Minibinder swaps against a DUF3813 domain-containing protein from Bacillaceae

Target sequence: MPYHKDKQQAYQAAEQGYHHAIEVSKQLNASNSEYGVYYSHFMTENEKARQQIENALETASEHQHSQLKNYLNELEQLQNQFPKP

Starting binder: NEEIRMLKNIARILISIIRTLLKLEKILMKRAKEYGDEEAAILADNVDEIISSLFQLHLMVKAKEDEAEAEAENQ

The predicted pose of the binder on its target:
Amino acid sequence: MPYHKDKQQAYQAAEQGYHHAIEVSKQLNASNSEYGVYYSHFMTENEKARQQIENALETASEHQHSQLKNYLNELEQLQNQFPKP
Amino acid sequence: NEEIRMLKNIARILISIIRTLLKLEKILMKRAKEYGDEEAAILADNVDEIISSLFQLHLMVKAKEDEAEAEAENQ
């Protein structure tokens, strides 16, 4: 089935991926004895969100482009809040 | 304390299941990306939904474990 490259769908997917990565990060607790498995899941979801944002940047308007760049910065800052296992 | 021991066992089982599902998800994602396998992508999304639910359950079990340990200390 062909992949849709509709601007609106790509932007919405990027926003959904960004927010999903945020929600997954709320489960992270460095004091958790199983922190490593939670961190692995978060890193996977963070990378998926980054890829969705980069895809949306290909067709983004000037305003959308600025917002998508902000999402990338926020994901990087979010990742930096959590120590590597 | 038998309750605390049971909760720790349940948490351990949940983590074992989660680790296996994370491996499965990565395999499906790799196939989806490398071969454009849409069915693998759909399966990966379904597996991720299950993983998310199991993480929530693990958090609930750990919260009950912490509560039980706190109650035991107050006796």
């Amino acid at each position: 089935m062909p992949y849709h490259k509709d601007k609106q769908q790509a932007y919405q997917a990027a926003e959904q991926g960004y927010h999903h990565a945020i929600e997954v990060s709320k489960q992270l607790n460095a004091s958790n004895s199983e922190y490593g498995v939670y961190y692995s899941h978060f890193m996977t979801e963070n990378e998926k969100a980054r890829q969705q944002i980069e895809n949306a940047l290909e067709t983004a308007s000037e305003h959308q482009h600025s917002q998508l760049k902000n999402y990338l910065n926020e994901l990087e800052q979010l990742q930096n809040q959590f120590p590597k296992p | 304390n038998e309750e605390i021991r049971m909760l720790k066992n349940i948490a351990r089982i949940l983590i074992s299941i989660i680790r296996t599902l994370l491996k499965l998800e990565k395999i499906l994602m790799k196939r989806a990306k490398e071969y454009g396998d849409e069915e693998a992508a759909i399966l990966a999304d379904n597996v991720d939904e299950i993983i998310s639910s199991l993480f929530q359950l693990h958090l609930m079990v750990k919260a009950k474990e912490d509560e039980a340990e706190a109650e035991a200390e107050n006796q």

All structures and changes in binding described here were predicted, not measured.

1. Introduced into the starting design, L22M produced a predicted gain in binding and was kept. On binder helix 1, leucine had rested against target H41, while methionine also reached V37 and S40. The longer, flexible side chain probably covered this target helix better, although binder D48 lost its hydrogen bond to target H41.

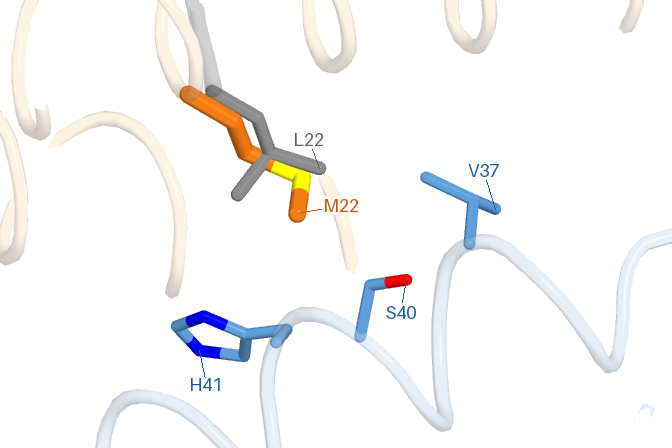
L22M, with the old side chain in gray, the new one in orange and target V37, S40 and H41 in blue. In every panel, a dashed line is a polar contact in that particular model; some don't hold up in repeat predictions, and the text doesn't count them.

2. With E25Q in helix 1, the mutant was predicted to be on par with the best design so far, and was not kept. Glutamate had formed a salt bridge with target K48 but sat near the like-charged E45, whereas glutamine only grazed the target. Losing an attraction and a repulsion together may have evened out.

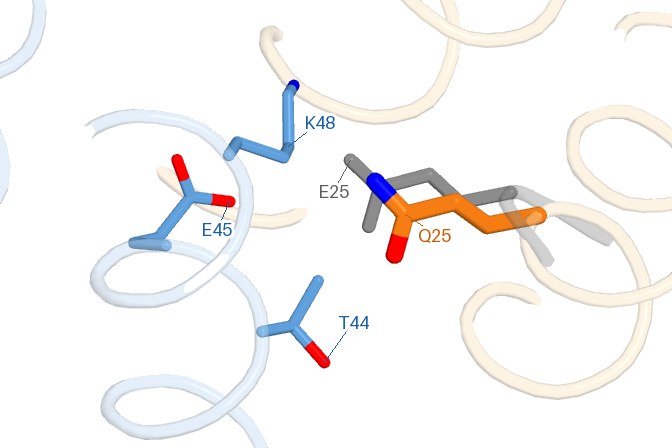
E25Q beside target T44, E45 and K48.

3. L59H yielded a binder modelled to grip the target less firmly than the best design so far, and was dropped. On helix 2, leucine had nestled against target Q27 and Y38. Histidine traded that packing for a backbone hydrogen bond with Y38, suggesting that a nonpolar side chain suits this spot better.

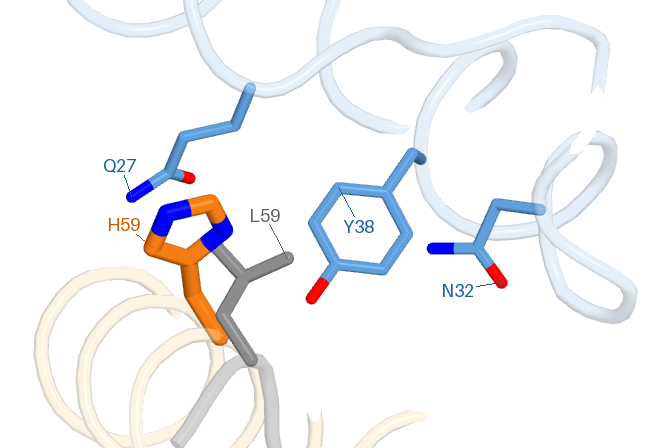
L59H with target Q27, N32 and Y38.

4. The computed effect of D48S on binding was favorable, and the swap was carried forward. The helix 2 aspartate had hydrogen-bonded to target H20 but lay close to the acidic E45. Serine bonded to target E45 and K48 instead, plausibly turning a repulsive neighbor into a partner.

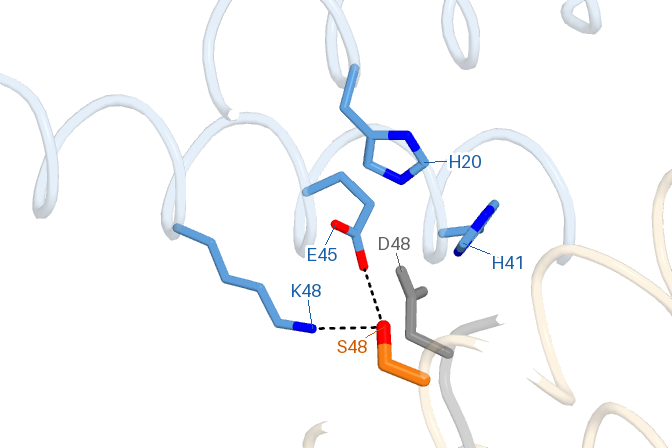
D48S among target H20, H41, E45 and K48.

5. Introduced into the best design so far, E25K/S52N/F55I/L59F produced a large predicted loss in binding and was discarded. Binder K25 lacked the salt bridge to target K48, I55 no longer reached target V37, and binder S48 lost its hydrogen bonds. Binder N52 gained a hydrogen bond to target H41, and F59 stayed against target Q27 and Y38. No single swap could be blamed.

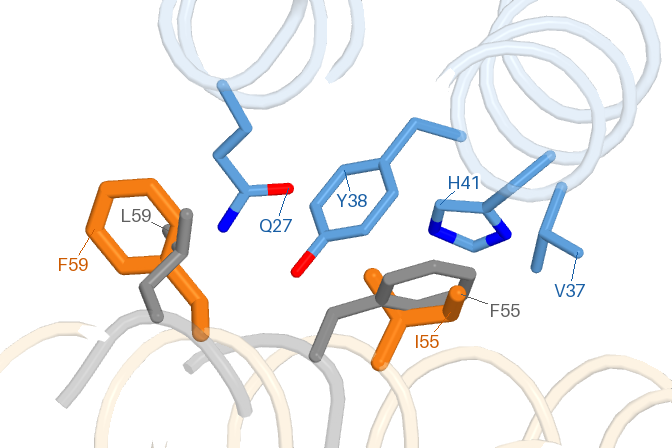
F55I and L59F with target Q27, V37, Y38 and H41.

6. R19H/S52D/F55H/H58N gave what was predicted to be a far poorer binder than the best design so far, and was dropped. The mutant could not be placed reliably on the target, so its contacts were unknown. The swaps replaced the side chains that had paired with target E34 and covered V37, Y38 and H41, which may have removed too much of the interface at once.

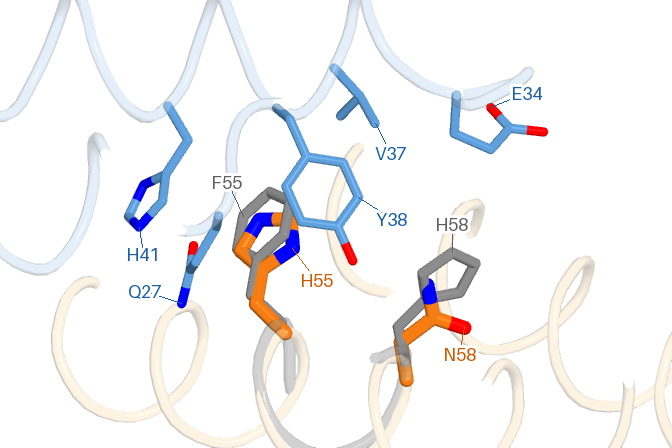
F55H and H58N laid onto the earlier design's pose, with target Q27, E34, V37, Y38 and H41.

7. E73A yielded a binder expected to hold the target as firmly as the best design so far, and was not kept. Near the end of helix 2, neither side chain made lasting contact with the target.

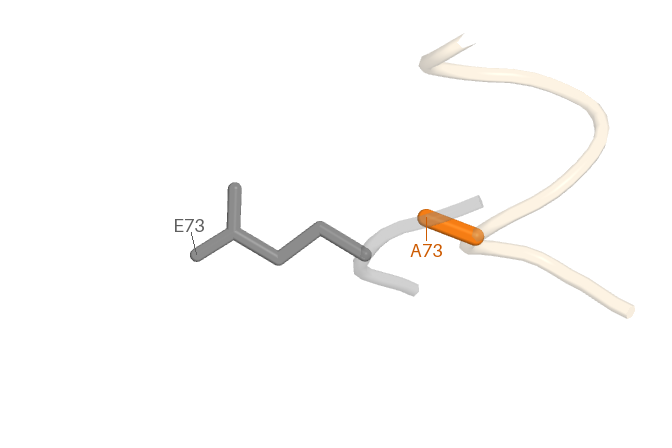
E73A, with no target residue close enough to be drawn.

8. The predicted effect of H58F on binding was unfavorable, so histidine stayed. Both rings, on helix 2, lay against target E34 and Y38, but phenylalanine could not make histidine's hydrogen bond to Y38. That was a likely cause, though other contacts also shifted, with binder L59 leaving target Q27.

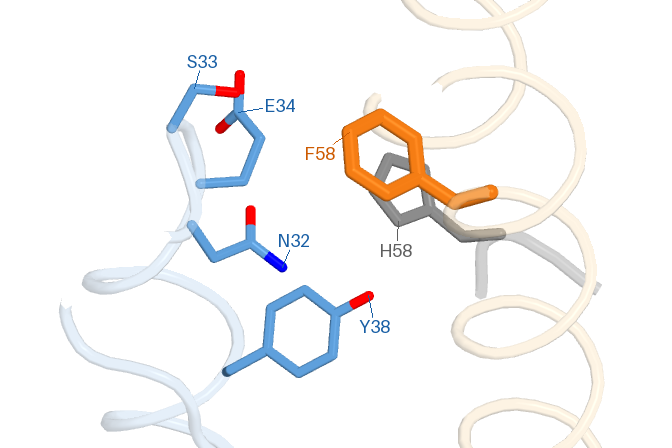
H58F beside target N32, S33, E34 and Y38.

9. Introduced into the best design so far, E25Y produced no net change in predicted binding and was set aside. Tyrosine leaned on target T44, giving up the salt bridge to K48 along with the repulsion from E45. As with glutamine, the trade appeared to be even.

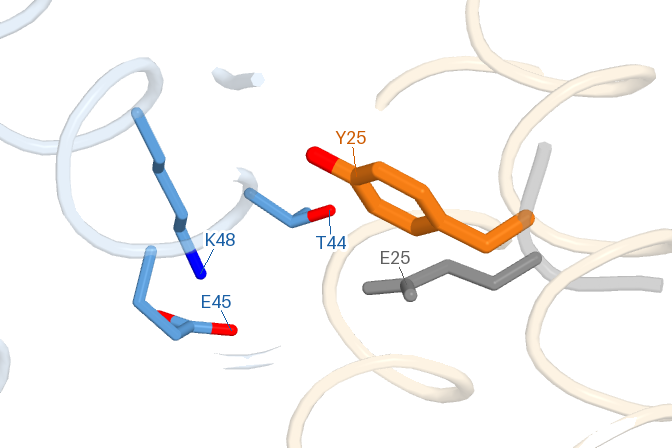
E25Y with target T44, E45 and K48.

10. With E25Q/A44E/S52D/F55L, the mutant was predicted to bind better than the best design so far, and all four swaps were kept. On helix 2, binder E44 formed a salt bridge with target K48 where alanine had made no lasting contact, though it also came near target E45. Binder D52 hydrogen-bonded to target H20 and H41, which serine had only brushed, and binder Q25 bonded to target E45. Binder L55 still covered target Y38 and H41 but not V37, which binder I15 now touched. The added polar pairings may have helped, but this mutant could not apportion the credit.

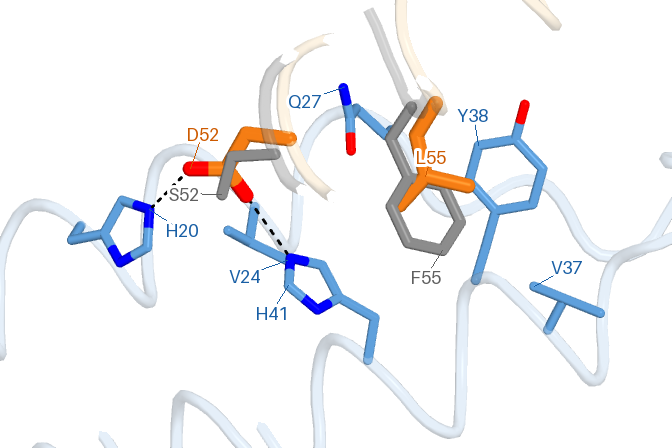
F55L and S52D with target H20, V24, Q27, V37, Y38 and H41.

11. E44K yielded a binder with a weaker modelled grip than the best design so far, and was dropped. The salt bridge to target K48 vanished, and lysine scarcely met that residue. Binder Q25 and M29 also lost their contacts with the same target helix. This suggested that an acid suits the position better than a base, presumably because it faces a lysine.

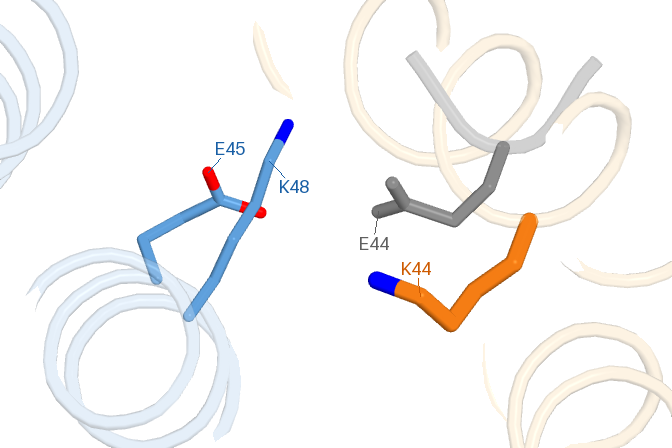
E44K beside target E45 and K48.

12. The computed effect of Q25K/S48Q/I51T/D52Y on binding was neutral, and the swaps were not kept. Binder K25 formed a salt bridge with target E45 but approached the like-charged K48, while binder Q48 hydrogen-bonded to target H20 and K48. Binder T51 lost most of isoleucine's contact with target H41, and Y52 exchanged the bonds to the target histidines for packing against H20, V24 and Q27. Gains and losses may have cancelled.

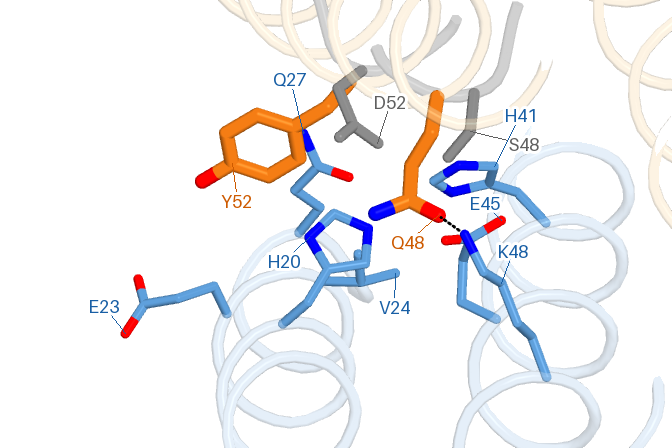
D52Y and S48Q with target H20, E23, V24, Q27, H41, E45 and K48.

13. Introduced into the best design so far, D52S left predicted binding about the same, so aspartate stayed. Serine lost the hydrogen bond to target H20, kept the one to H41 and added a backbone bond with Q27. The gain in mutant 10 therefore did not seem to depend on this aspartate.

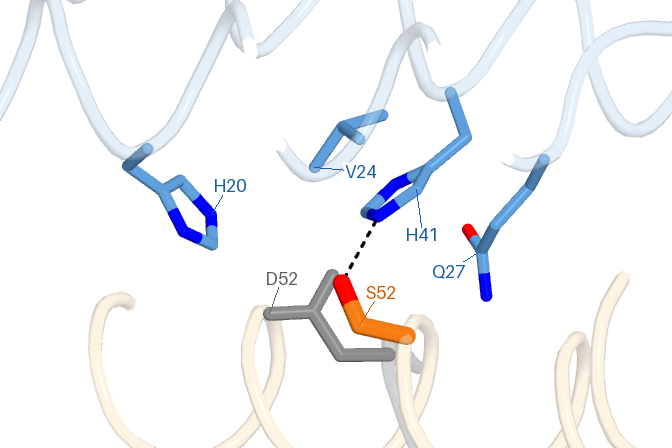
D52S among target H20, V24, Q27 and H41.

14. With L59I, the binder was predicted to be level with the best design so far, and leucine stayed. Isoleucine sat against target Q27 and Y38 just as leucine had, preserving the packing that histidine had lost.

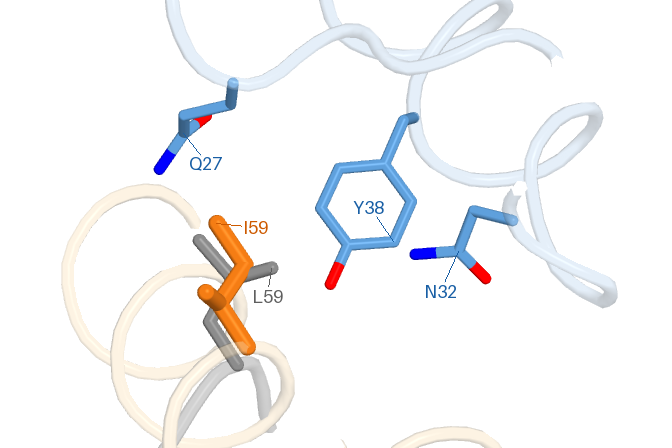
L59I with target Q27, N32 and Y38.

15. I15M yielded a binder expected to grip just as firmly as the best design so far, and was not kept. Both nonpolar side chains, on helix 1, touched target E34 and V37, so methionine's extra length found no new partner.

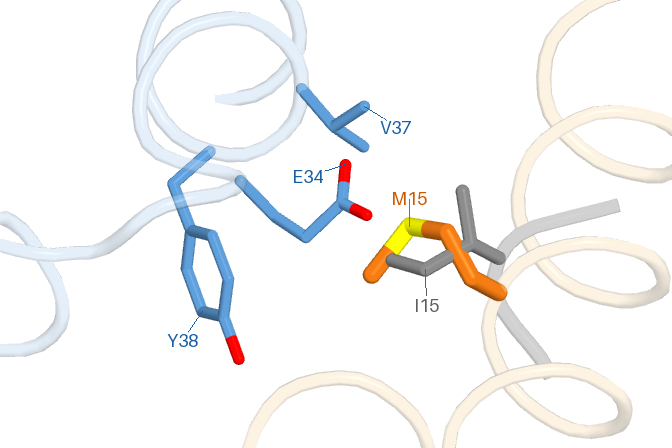
I15M beside target E34, V37 and Y38.

16. K23R had essentially no computed effect on binding and was set aside. This helix 1 position kept its positive charge, and neither residue steadily engaged the target.

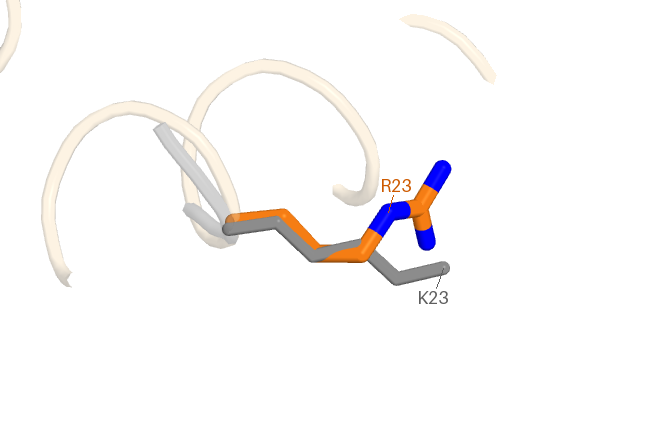
K23R, with no target residue near enough to be drawn.

17. Introduced into the best design so far, I18V/Q25E/S48D/E73A produced no net change in predicted binding and was not kept. Binder positions 18 and 73 had little or no target contact either way. Binder E25 and D48 each traded a hydrogen bond to target E45 for a salt bridge with K48, while sitting near E45's negative charge. The aspartate replaced in mutant 4 had lacked that bridge, which may explain why it was tolerated here.

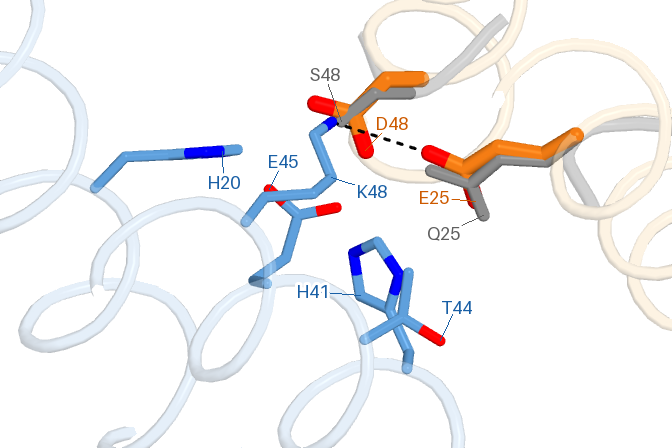
S48D and Q25E with target H20, H41, T44, E45 and K48.

The best design overall was mutant 10, which carried L22M/E25Q/A44E/D48S/S52D/F55L relative to the start. It was predicted to bind far better than the starting design, with a confidently modelled interface.

Final binder: NEEIRMLKNIARILISIIRTLMKLQKILMKRAKEYGDEEAAILEDNVSEIIDSLLQLHLMVKAKEDEAEAEAENQ

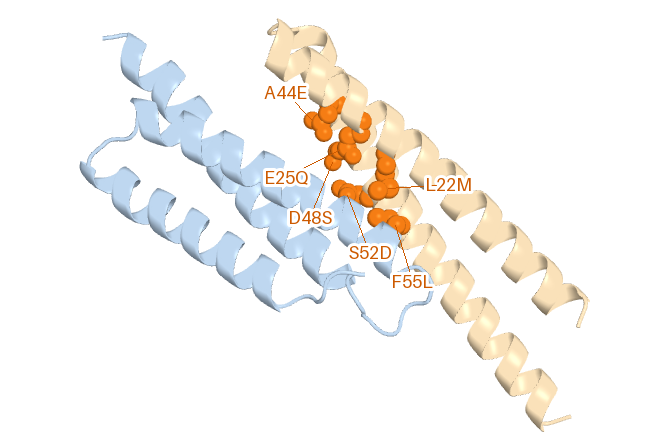
The final complex, with the target in pale blue, the binder in pale orange and the side chains that differ from the start as orange spheres.

The predictions favored a binder that covers the target surface around Q27, V37, Y38, S40 and H41 with nonpolar side chains at positions 15, 22, 51, 55 and 59. Methionine did better than leucine at 22, and leucine or isoleucine served at 59. Alongside these, binder R19 paired with target E34, though it was never swapped alone, and binder H58 supplied a hydrogen bond to target Y38.

Facing the oppositely charged target E45 and K48, the predictions favored serine at binder position 48 and glutamate over lysine at 44, with binder M29 resting on target T44 and K48. Acids near target E45 seemed acceptable when they also reached K48. Binder positions 25 and 52 accepted several side chains, and swaps away from the interface gained nothing. The changes to avoid, on these predictions, were lysine at 44, phenylalanine at 58, histidine at 59, and replacing several contacts along target E34 to H41 with polar residues at once.